# Fitting a minibinder to the helical face of a DUF3703 protein

How do you cover a greasy patch of helix that has positive charges along its rim? Leucine, valine and isoleucine side chains call for close-fitting nonpolar partners, while the arginines and lysine beside them need water or polar company. That was the problem posed by this site on a DUF3703 domain-containing protein from Ilumatobacter.

The target sequence: MAKSSTLPDAIRTRIDELLDGSNHAQTIGDPRTAWQQLEDAHILSQPWVRPHLKVHAHMLSLAWRQRDVREIVGQVSRILLAGPGSATGRYPAGNTGRSRVSAFVAMPIRDDLESLLATAPNALTSETGTDTR

The starting design, a 93-residue minibinder: DEELEELIEKYEFVTRFIIPTDEGKVEIEVYKRGDRLLIVLYFDGEKRAVVIEGDLEEFKKYYKAYLKKISPEEREKMKERYELAQEFLNELQ

Predicted complex (target, then binder):
Amino acid sequence: MAKSSTLPDAIRTRIDELLDGSNHAQTIGDPRTAWQQLEDAHILSQPWVRPHLKVHAHMLSLAWRQRDVREIVGQVSRILLAGPGSATGRYPAGNTGRSRVSAFVAMPIRDDLESLLATAPNALTSETGTDTR
Amino acid sequence: DEELEELIEKYEFVTRFIIPTDEGKVEIEVYKRGDRLLIVLYFDGEKRAVVIEGDLEEFKKYYKAYLKKISPEEREKMKERYELAQEFLNELQ
């Protein structure tokens, strides 16, 4: 597959906002929101390897702060396995080690995120169920 | 960060992985101290550190279980990355 040329500015901006929002949520003691922000960022970043890995690094950092060994393992694993079959990411409950299944199953993308991804047609494909809608 | 560098000095280097990307590389350094792991990621000067205190054996157990759940088909699709993941486990032994 040909690589996406450049992360579109609109999507980059949204990812950065979500990462900042996650950091803020952590500061005020709201890890549920922090994870939601990171999960949204993960969905947006999957078509681009470097942003995708950056989001996983943030997830790993949050998992460390929570001392959640299962999540730490999952995030390390996703970082090491990142590539064409990007890790799932979004589901907060049971977030330990389950990414392998999710990384290979196409899942519905929430409408607001899908609309943003649609501004980058290269990031959305509907071929054979292998794309990241 | 000077605080991360001081922390790293307390750990024994285990290994380093380099993940090539279209716009550069991501480096992962792994350190340990007794039952603790320190994992450092490099993104052109940006670092993340994770310390797993007193539970290296638990980490290895969950990590082995995680890798076992990857199907043979999925292993083939990401062969190079899967081999890196196996190498990581071997280095923790």

Every complex here was modeled, and every binding outcome is a prediction, not a measurement. Each step mutated the best design so far and was judged against it.

## Step 1: I28V and Y66K

Ile28, on the binder's second strand, rested against target Ile79, while Tyr66, on its second helix, covered target Gly74 and Ser77. The predicted effect of I28V with Y66K was strongly unfavorable for binding. The variant had no reliable docked position. Shortening one side chain and replacing a flat ring with a charge may both have cost packing. Both were dropped.

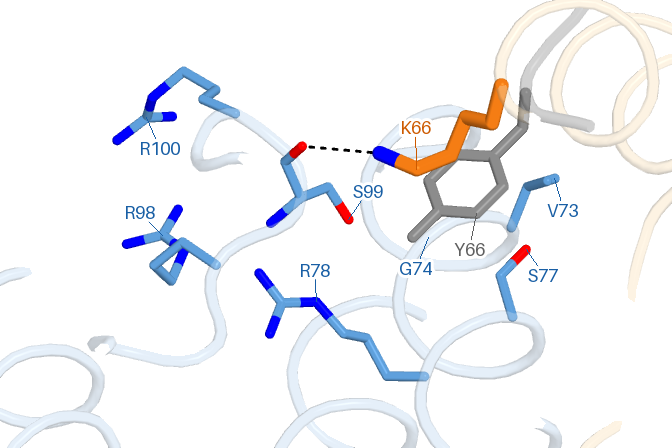
Y66K near target Gly74 and Ser77, with the old side chain gray, the new one orange and target residues blue. Each close-up shows one of several predicted models, with close polar atoms joined by dashes; a bond that most other predictions lack is treated as absent in the text.

## Step 2: M78I

Met78, on the binder's third helix, touched target Leu81 and Phe104. When M78I went in, the model showed much tighter binding, and the mutation was kept. Isoleucine held the same two partners, although binder Leu41 lost touch with target Ile79. The contacts alone don't explain the gain, but a stiffer, branched side chain may fit this nonpolar spot with less freedom to lose.

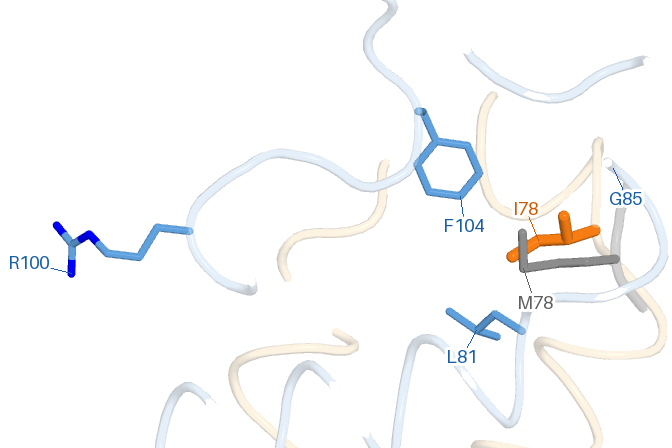
M78I beside target Leu81 and Phe104.

## Step 3: E23L, E74Q and F88Y

The binder's loop residue Glu23 lay against target Arg50, and on the third helix Glu74 met target Phe104 and Phe88 met target Leu80. Relative to the best design so far, E23L, E74Q and F88Y made a far poorer predicted binder. No convincing complex emerged, and none of the three could be singled out. All were discarded.

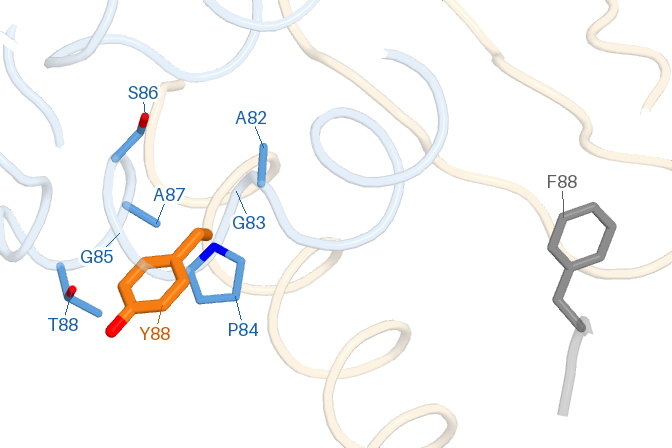
F88Y, overlaid on the earlier pose, near target Gly83 and Pro84.

## Step 4: I52V and A65E

Ile52, on the binder's fourth strand, nestled against target Leu60, Trp64 and Ile72. Ala65, on the second helix, had no steady partner. The computed effect of I52V with A65E was favorable, and both were carried forward.

Valine kept all three contacts, Glu65 grazed target Arg70, and binder Glu46 gained a salt bridge to target Arg50. Better charge matching at the rim may have helped, though the two mutations were never separated.

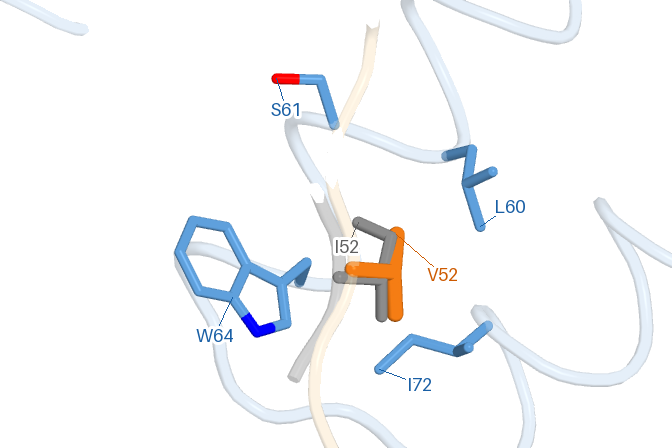
I52V among target Leu60, Trp64 and Ile72.

## Step 5: E74L

Binder Glu74 leaned on target Phe104. With E74L alone, the prediction was much looser binding, so glutamate stayed. The model could not place the variant with confidence. Leucine looks like a natural partner for an aromatic ring, and the contacts don't explain the loss. Perhaps this position also needs its charge.

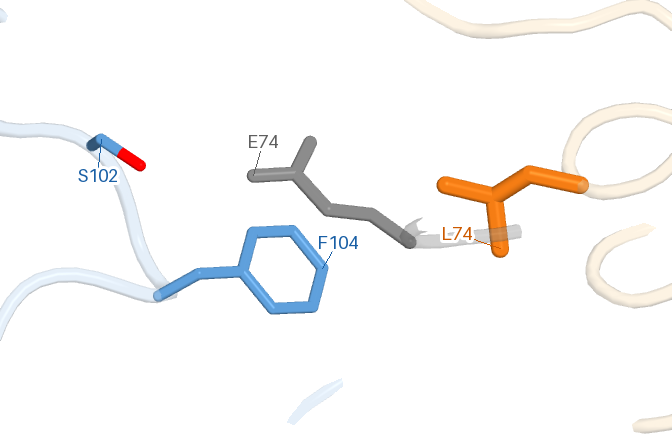
E74L, overlaid on the earlier pose, near target Ser102 and Phe104.

## Step 6: L41V and D44E

Leu41, on the binder's third strand, touched target Ala57 and Ile79, and loop residue Asp44 made a backbone hydrogen bond with target Arg50. L41V with D44E gave a roughly equivalent predicted binder, and the pair was not adopted. Valine only brushed target Leu60, but the hydrogen bond survived and binder Glu23 gained a salt bridge to target Arg12. Losses and gains may have canceled.

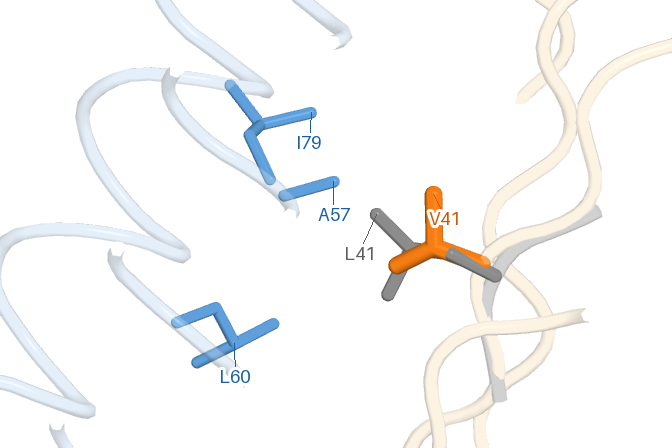
L41V near target Ala57, Leu60 and Ile79.

## Step 7: Y63M and I70S

Tyr63, on the binder's second helix, lay over target Val73 and Ser77, while loop residue Ile70 touched target Phe104. The modeled effect of Y63M with I70S was highly unfavorable, and neither was kept. The binder found no dependable pose, possibly because losing a ring and a branched side chain stripped away too much packing surface.

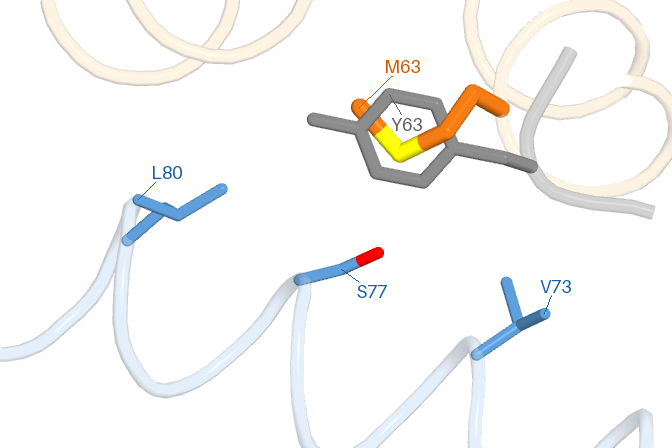
Y63M, overlaid on the earlier pose, near target Val73 and Ser77.

## Step 8: D22E, R81E and Y82F

Binder Asp22, in a loop, skimmed target Ser5 and Arg50. On the third helix, Arg81 lay along target Leu81 and Pro84, and Tyr82 just reached that leucine. Introducing D22E, R81E and Y82F brought much looser predicted binding, and the set was dropped.

Glu22 brushed only target Ser5, Glu81 kept both partners, and Phe82 had no steady contact. These shifts were small for such a loss, leaving the charge reversal as one suspect.

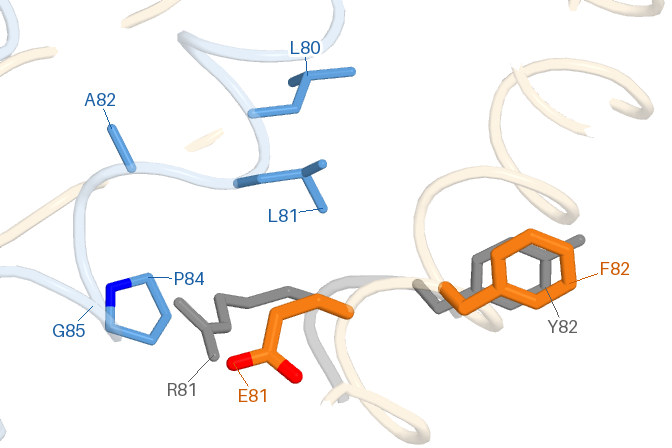
R81E and Y82F near target Leu81 and Pro84.

## Step 9: L41F, F43Y and E74I

Binder Leu41 touched target Ala57 and Ile79, its strand neighbor Phe43 sat among target Arg50, Leu53, Lys54 and Ala57, and Glu74 met target Phe104. L41F, F43Y and E74I made a much poorer binder in the model and were set aside. Docking became uncertain. The larger strand residues may have crowded the target helix, but losing Glu74 could have been enough, as in step 5.

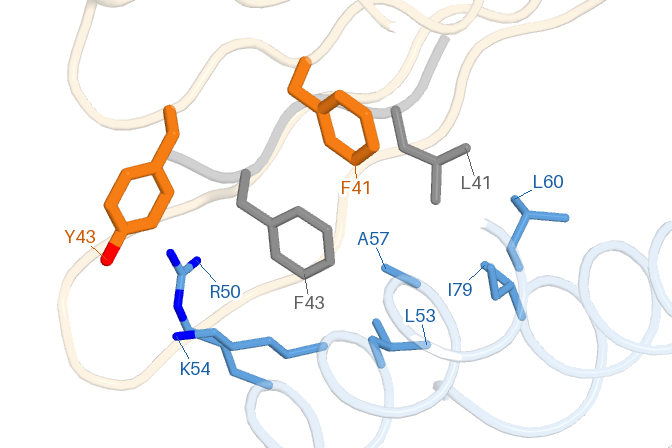
F43Y and L41F, overlaid on the earlier pose, near target Leu53, Ala57 and Ile79.

## Step 10: F43D and R81M

Binder Phe43 covered the target helix from Arg50 to Ala57, and binder Arg81 met target Leu81 and Pro84. The predicted effect of F43D with R81M was sharply unfavorable, so both were left behind. No trustworthy pose remained. Aspartate would be a poor cover for target Leu53 despite the positive charges nearby, though losing the arginine may also have mattered.

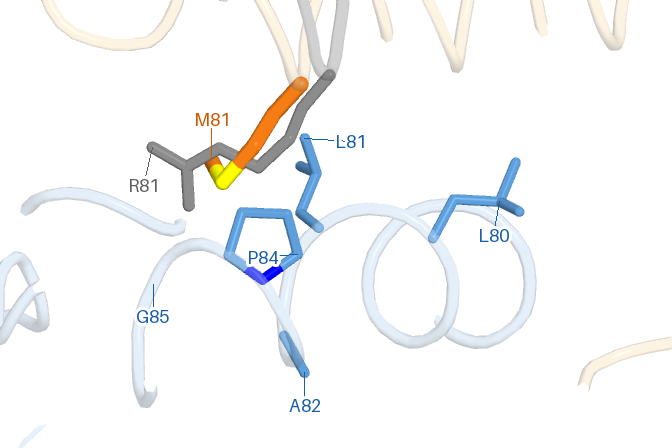
R81M near target Leu81 and Pro84.

## Step 11: E53Y, E74G and L84D

Glu53, on the binder's fourth strand, grazed target Trp64. On the third helix, Glu74 met target Phe104 and Leu84 lightly touched target Leu80. With E53Y, E74G and L84D, modeled binding was far looser, and none was retained. The complex was poorly defined. Glycine and aspartate both tend to weaken helices, which may have compounded the loss of Glu74.

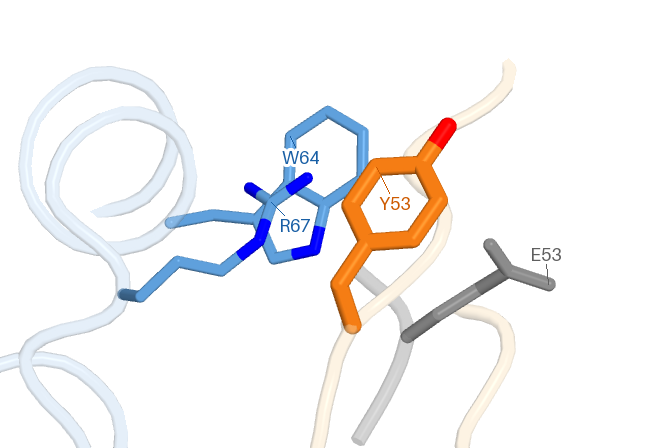
E53Y, overlaid on the earlier pose, near target Trp64 and Arg67.

## Step 12: P20I, E65G and E74F

Pro20, on the binder's first strand, brushed target Val49, Glu65 brushed target Arg70, and Glu74 rested on target Phe104. Compared with the best design so far, P20I, E65G and E74F made a much weaker predicted binder and were rejected. The pose was unresolved. The causes were tangled, but a ring at position 74 did not rescue this combination.

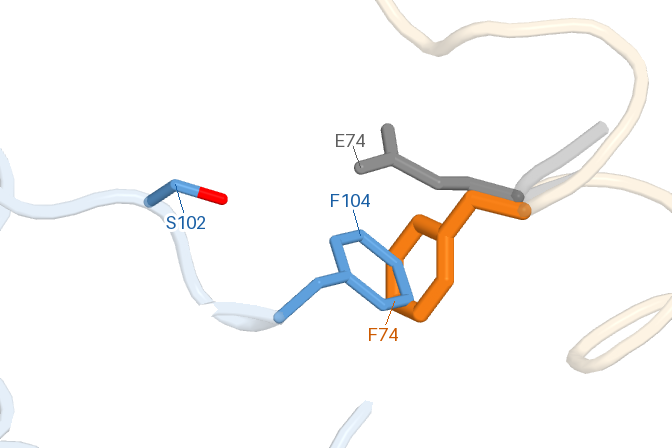
E74F, overlaid on the earlier pose, near target Ser102 and Phe104.

## Step 13: L41Q, E58Y and F88R

Binder Leu41 contacted target Ala57 and Ile79, Glu58 on the second helix contacted target Val69, and Phe88 contacted target Val76 and Leu80. The computed effect of L41Q, E58Y and F88R was heavily unfavorable, and they went no further. The model settled on no clear arrangement, plausibly because two polar side chains now faced nonpolar surface.

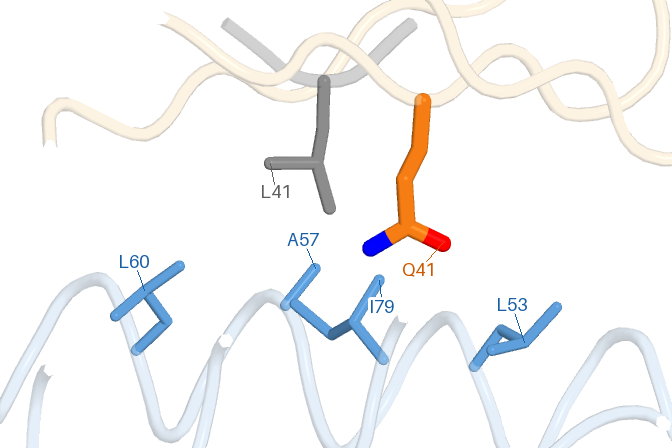
L41Q near target Leu53, Ala57 and Ile79.

## Step 14: R81E

Binder Arg81 stretched along target Leu81 and Pro84. Introducing R81E by itself gave much looser predicted binding, so arginine stayed. Glutamate touched only the proline, and binder Ile19 slipped off target Ile79. This mutation could account for step 8, although both contacts survived there. Arginine's charge may therefore matter along with its reach.

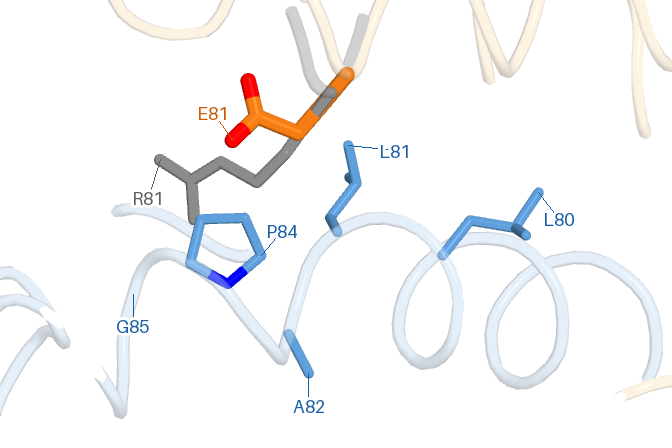
R81E near target Leu81 and Pro84.

## Step 15: E46H

The binder's loop residue Glu46 formed salt bridges with target Arg50 and Lys54. E46H made a far poorer predicted binder and was not kept. Histidine found no steady partner, and target Arg50 also lost its backbone hydrogen bonds with binder Glu23 and Asp44 and its packing with binder Phe43. The carboxylate probably held that arginine in place for a whole network.

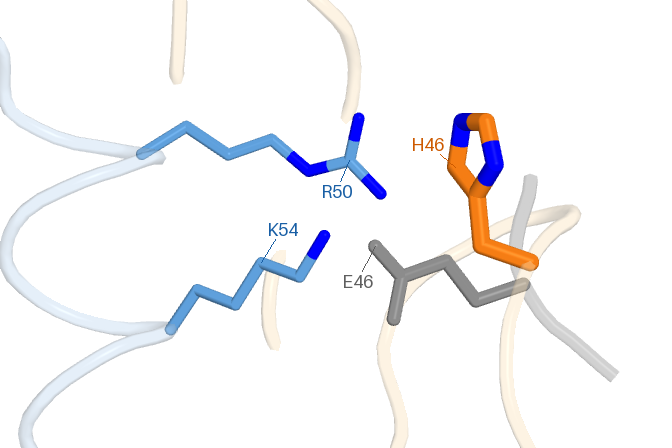
E46H near target Arg50 and Lys54.

## Step 16: D22E

Binder Asp22 made only glancing contact with target Ser5 and Arg50. The predicted effect of D22E was about neutral, and the design stayed as it was. The longer side chain reached target Ser5, Trp48 and Val49 and hydrogen-bonded to the backbone of Val49 and Arg50. The cost of ordering and dehydrating it may have offset those contacts.

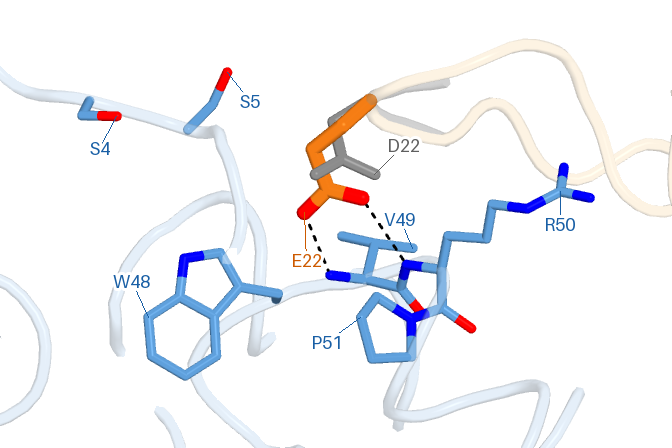
D22E near target Ser5, Trp48, Val49 and Arg50.

## Step 17: D22E, R48F and G54V

Binder Asp22 again skimmed target Ser5 and Arg50, while the binder's Arg48, in a loop, and Gly54, on the fourth strand, had no steady partners. When D22E, R48F and G54V went in together, the model showed tighter binding, and all three were kept.

Glu22 repeated its step 16 contacts, Phe48 settled on target Ala57, and Val54 met target Ile72. Since D22E alone was neutral, the added nonpolar packing likely helped, but neither new contact was tested separately.

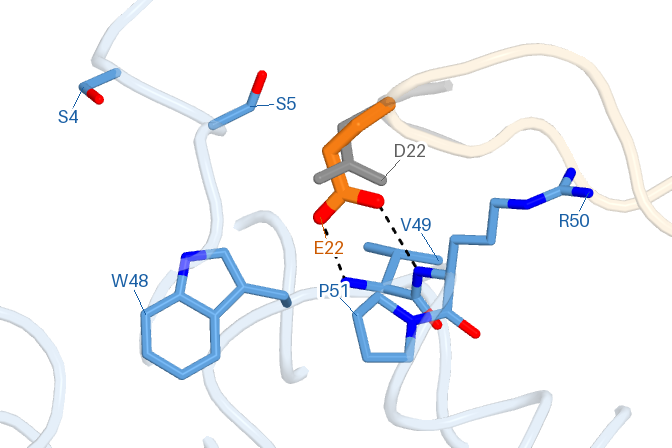
D22E beside target Ser5, Trp48, Val49 and Arg50.

## What this target wants

The best design overall came from step 17 and carried D22E, R48F, I52V, G54V, A65E and M78I. It was predicted to bind far better than the start, with a confidently modeled interface.

Its sequence: DEELEELIEKYEFVTRFIIPTEEGKVEIEVYKRGDRLLIVLYFDGEKFAVVVEVDLEEFKKYYKEYLKKISPEEREKIKERYELAQEFLNELQ

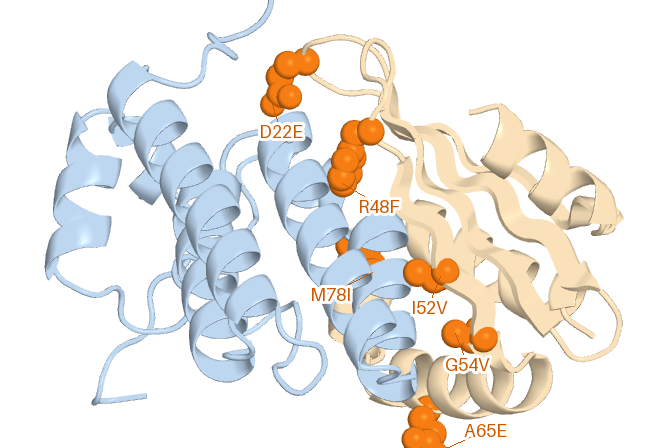
The final complex, with the target pale blue, the binder pale orange and side chains that differ from the start as orange spheres.

The predictions favored a broad nonpolar cover. The binder's Ile19, Ile28, Leu41, Phe43 and Phe48 spanned target Leu53, Ala57 and Ile79, with valines at binder positions 52 and 54 against target Leu60, Trp64 and Ile72. Binder Tyr63, Tyr66 and Phe88 lined the target helix from Val73 to Leu80. The clearest single gain was isoleucine at binder position 78, against target Leu81 and Phe104.

At the rim, the models favored acids facing the target's arginines: above all binder Glu46 at Arg50, and more tentatively binder Glu65, which ended in a salt bridge with Arg70. They also favored keeping binder Glu74 and Arg81, despite their nonpolar partners, since every variant that replaced either fared much worse. On the evidence of combined mutations, the predictions also argued against putting charged or small polar residues into the nonpolar cover, or glycine into the helices.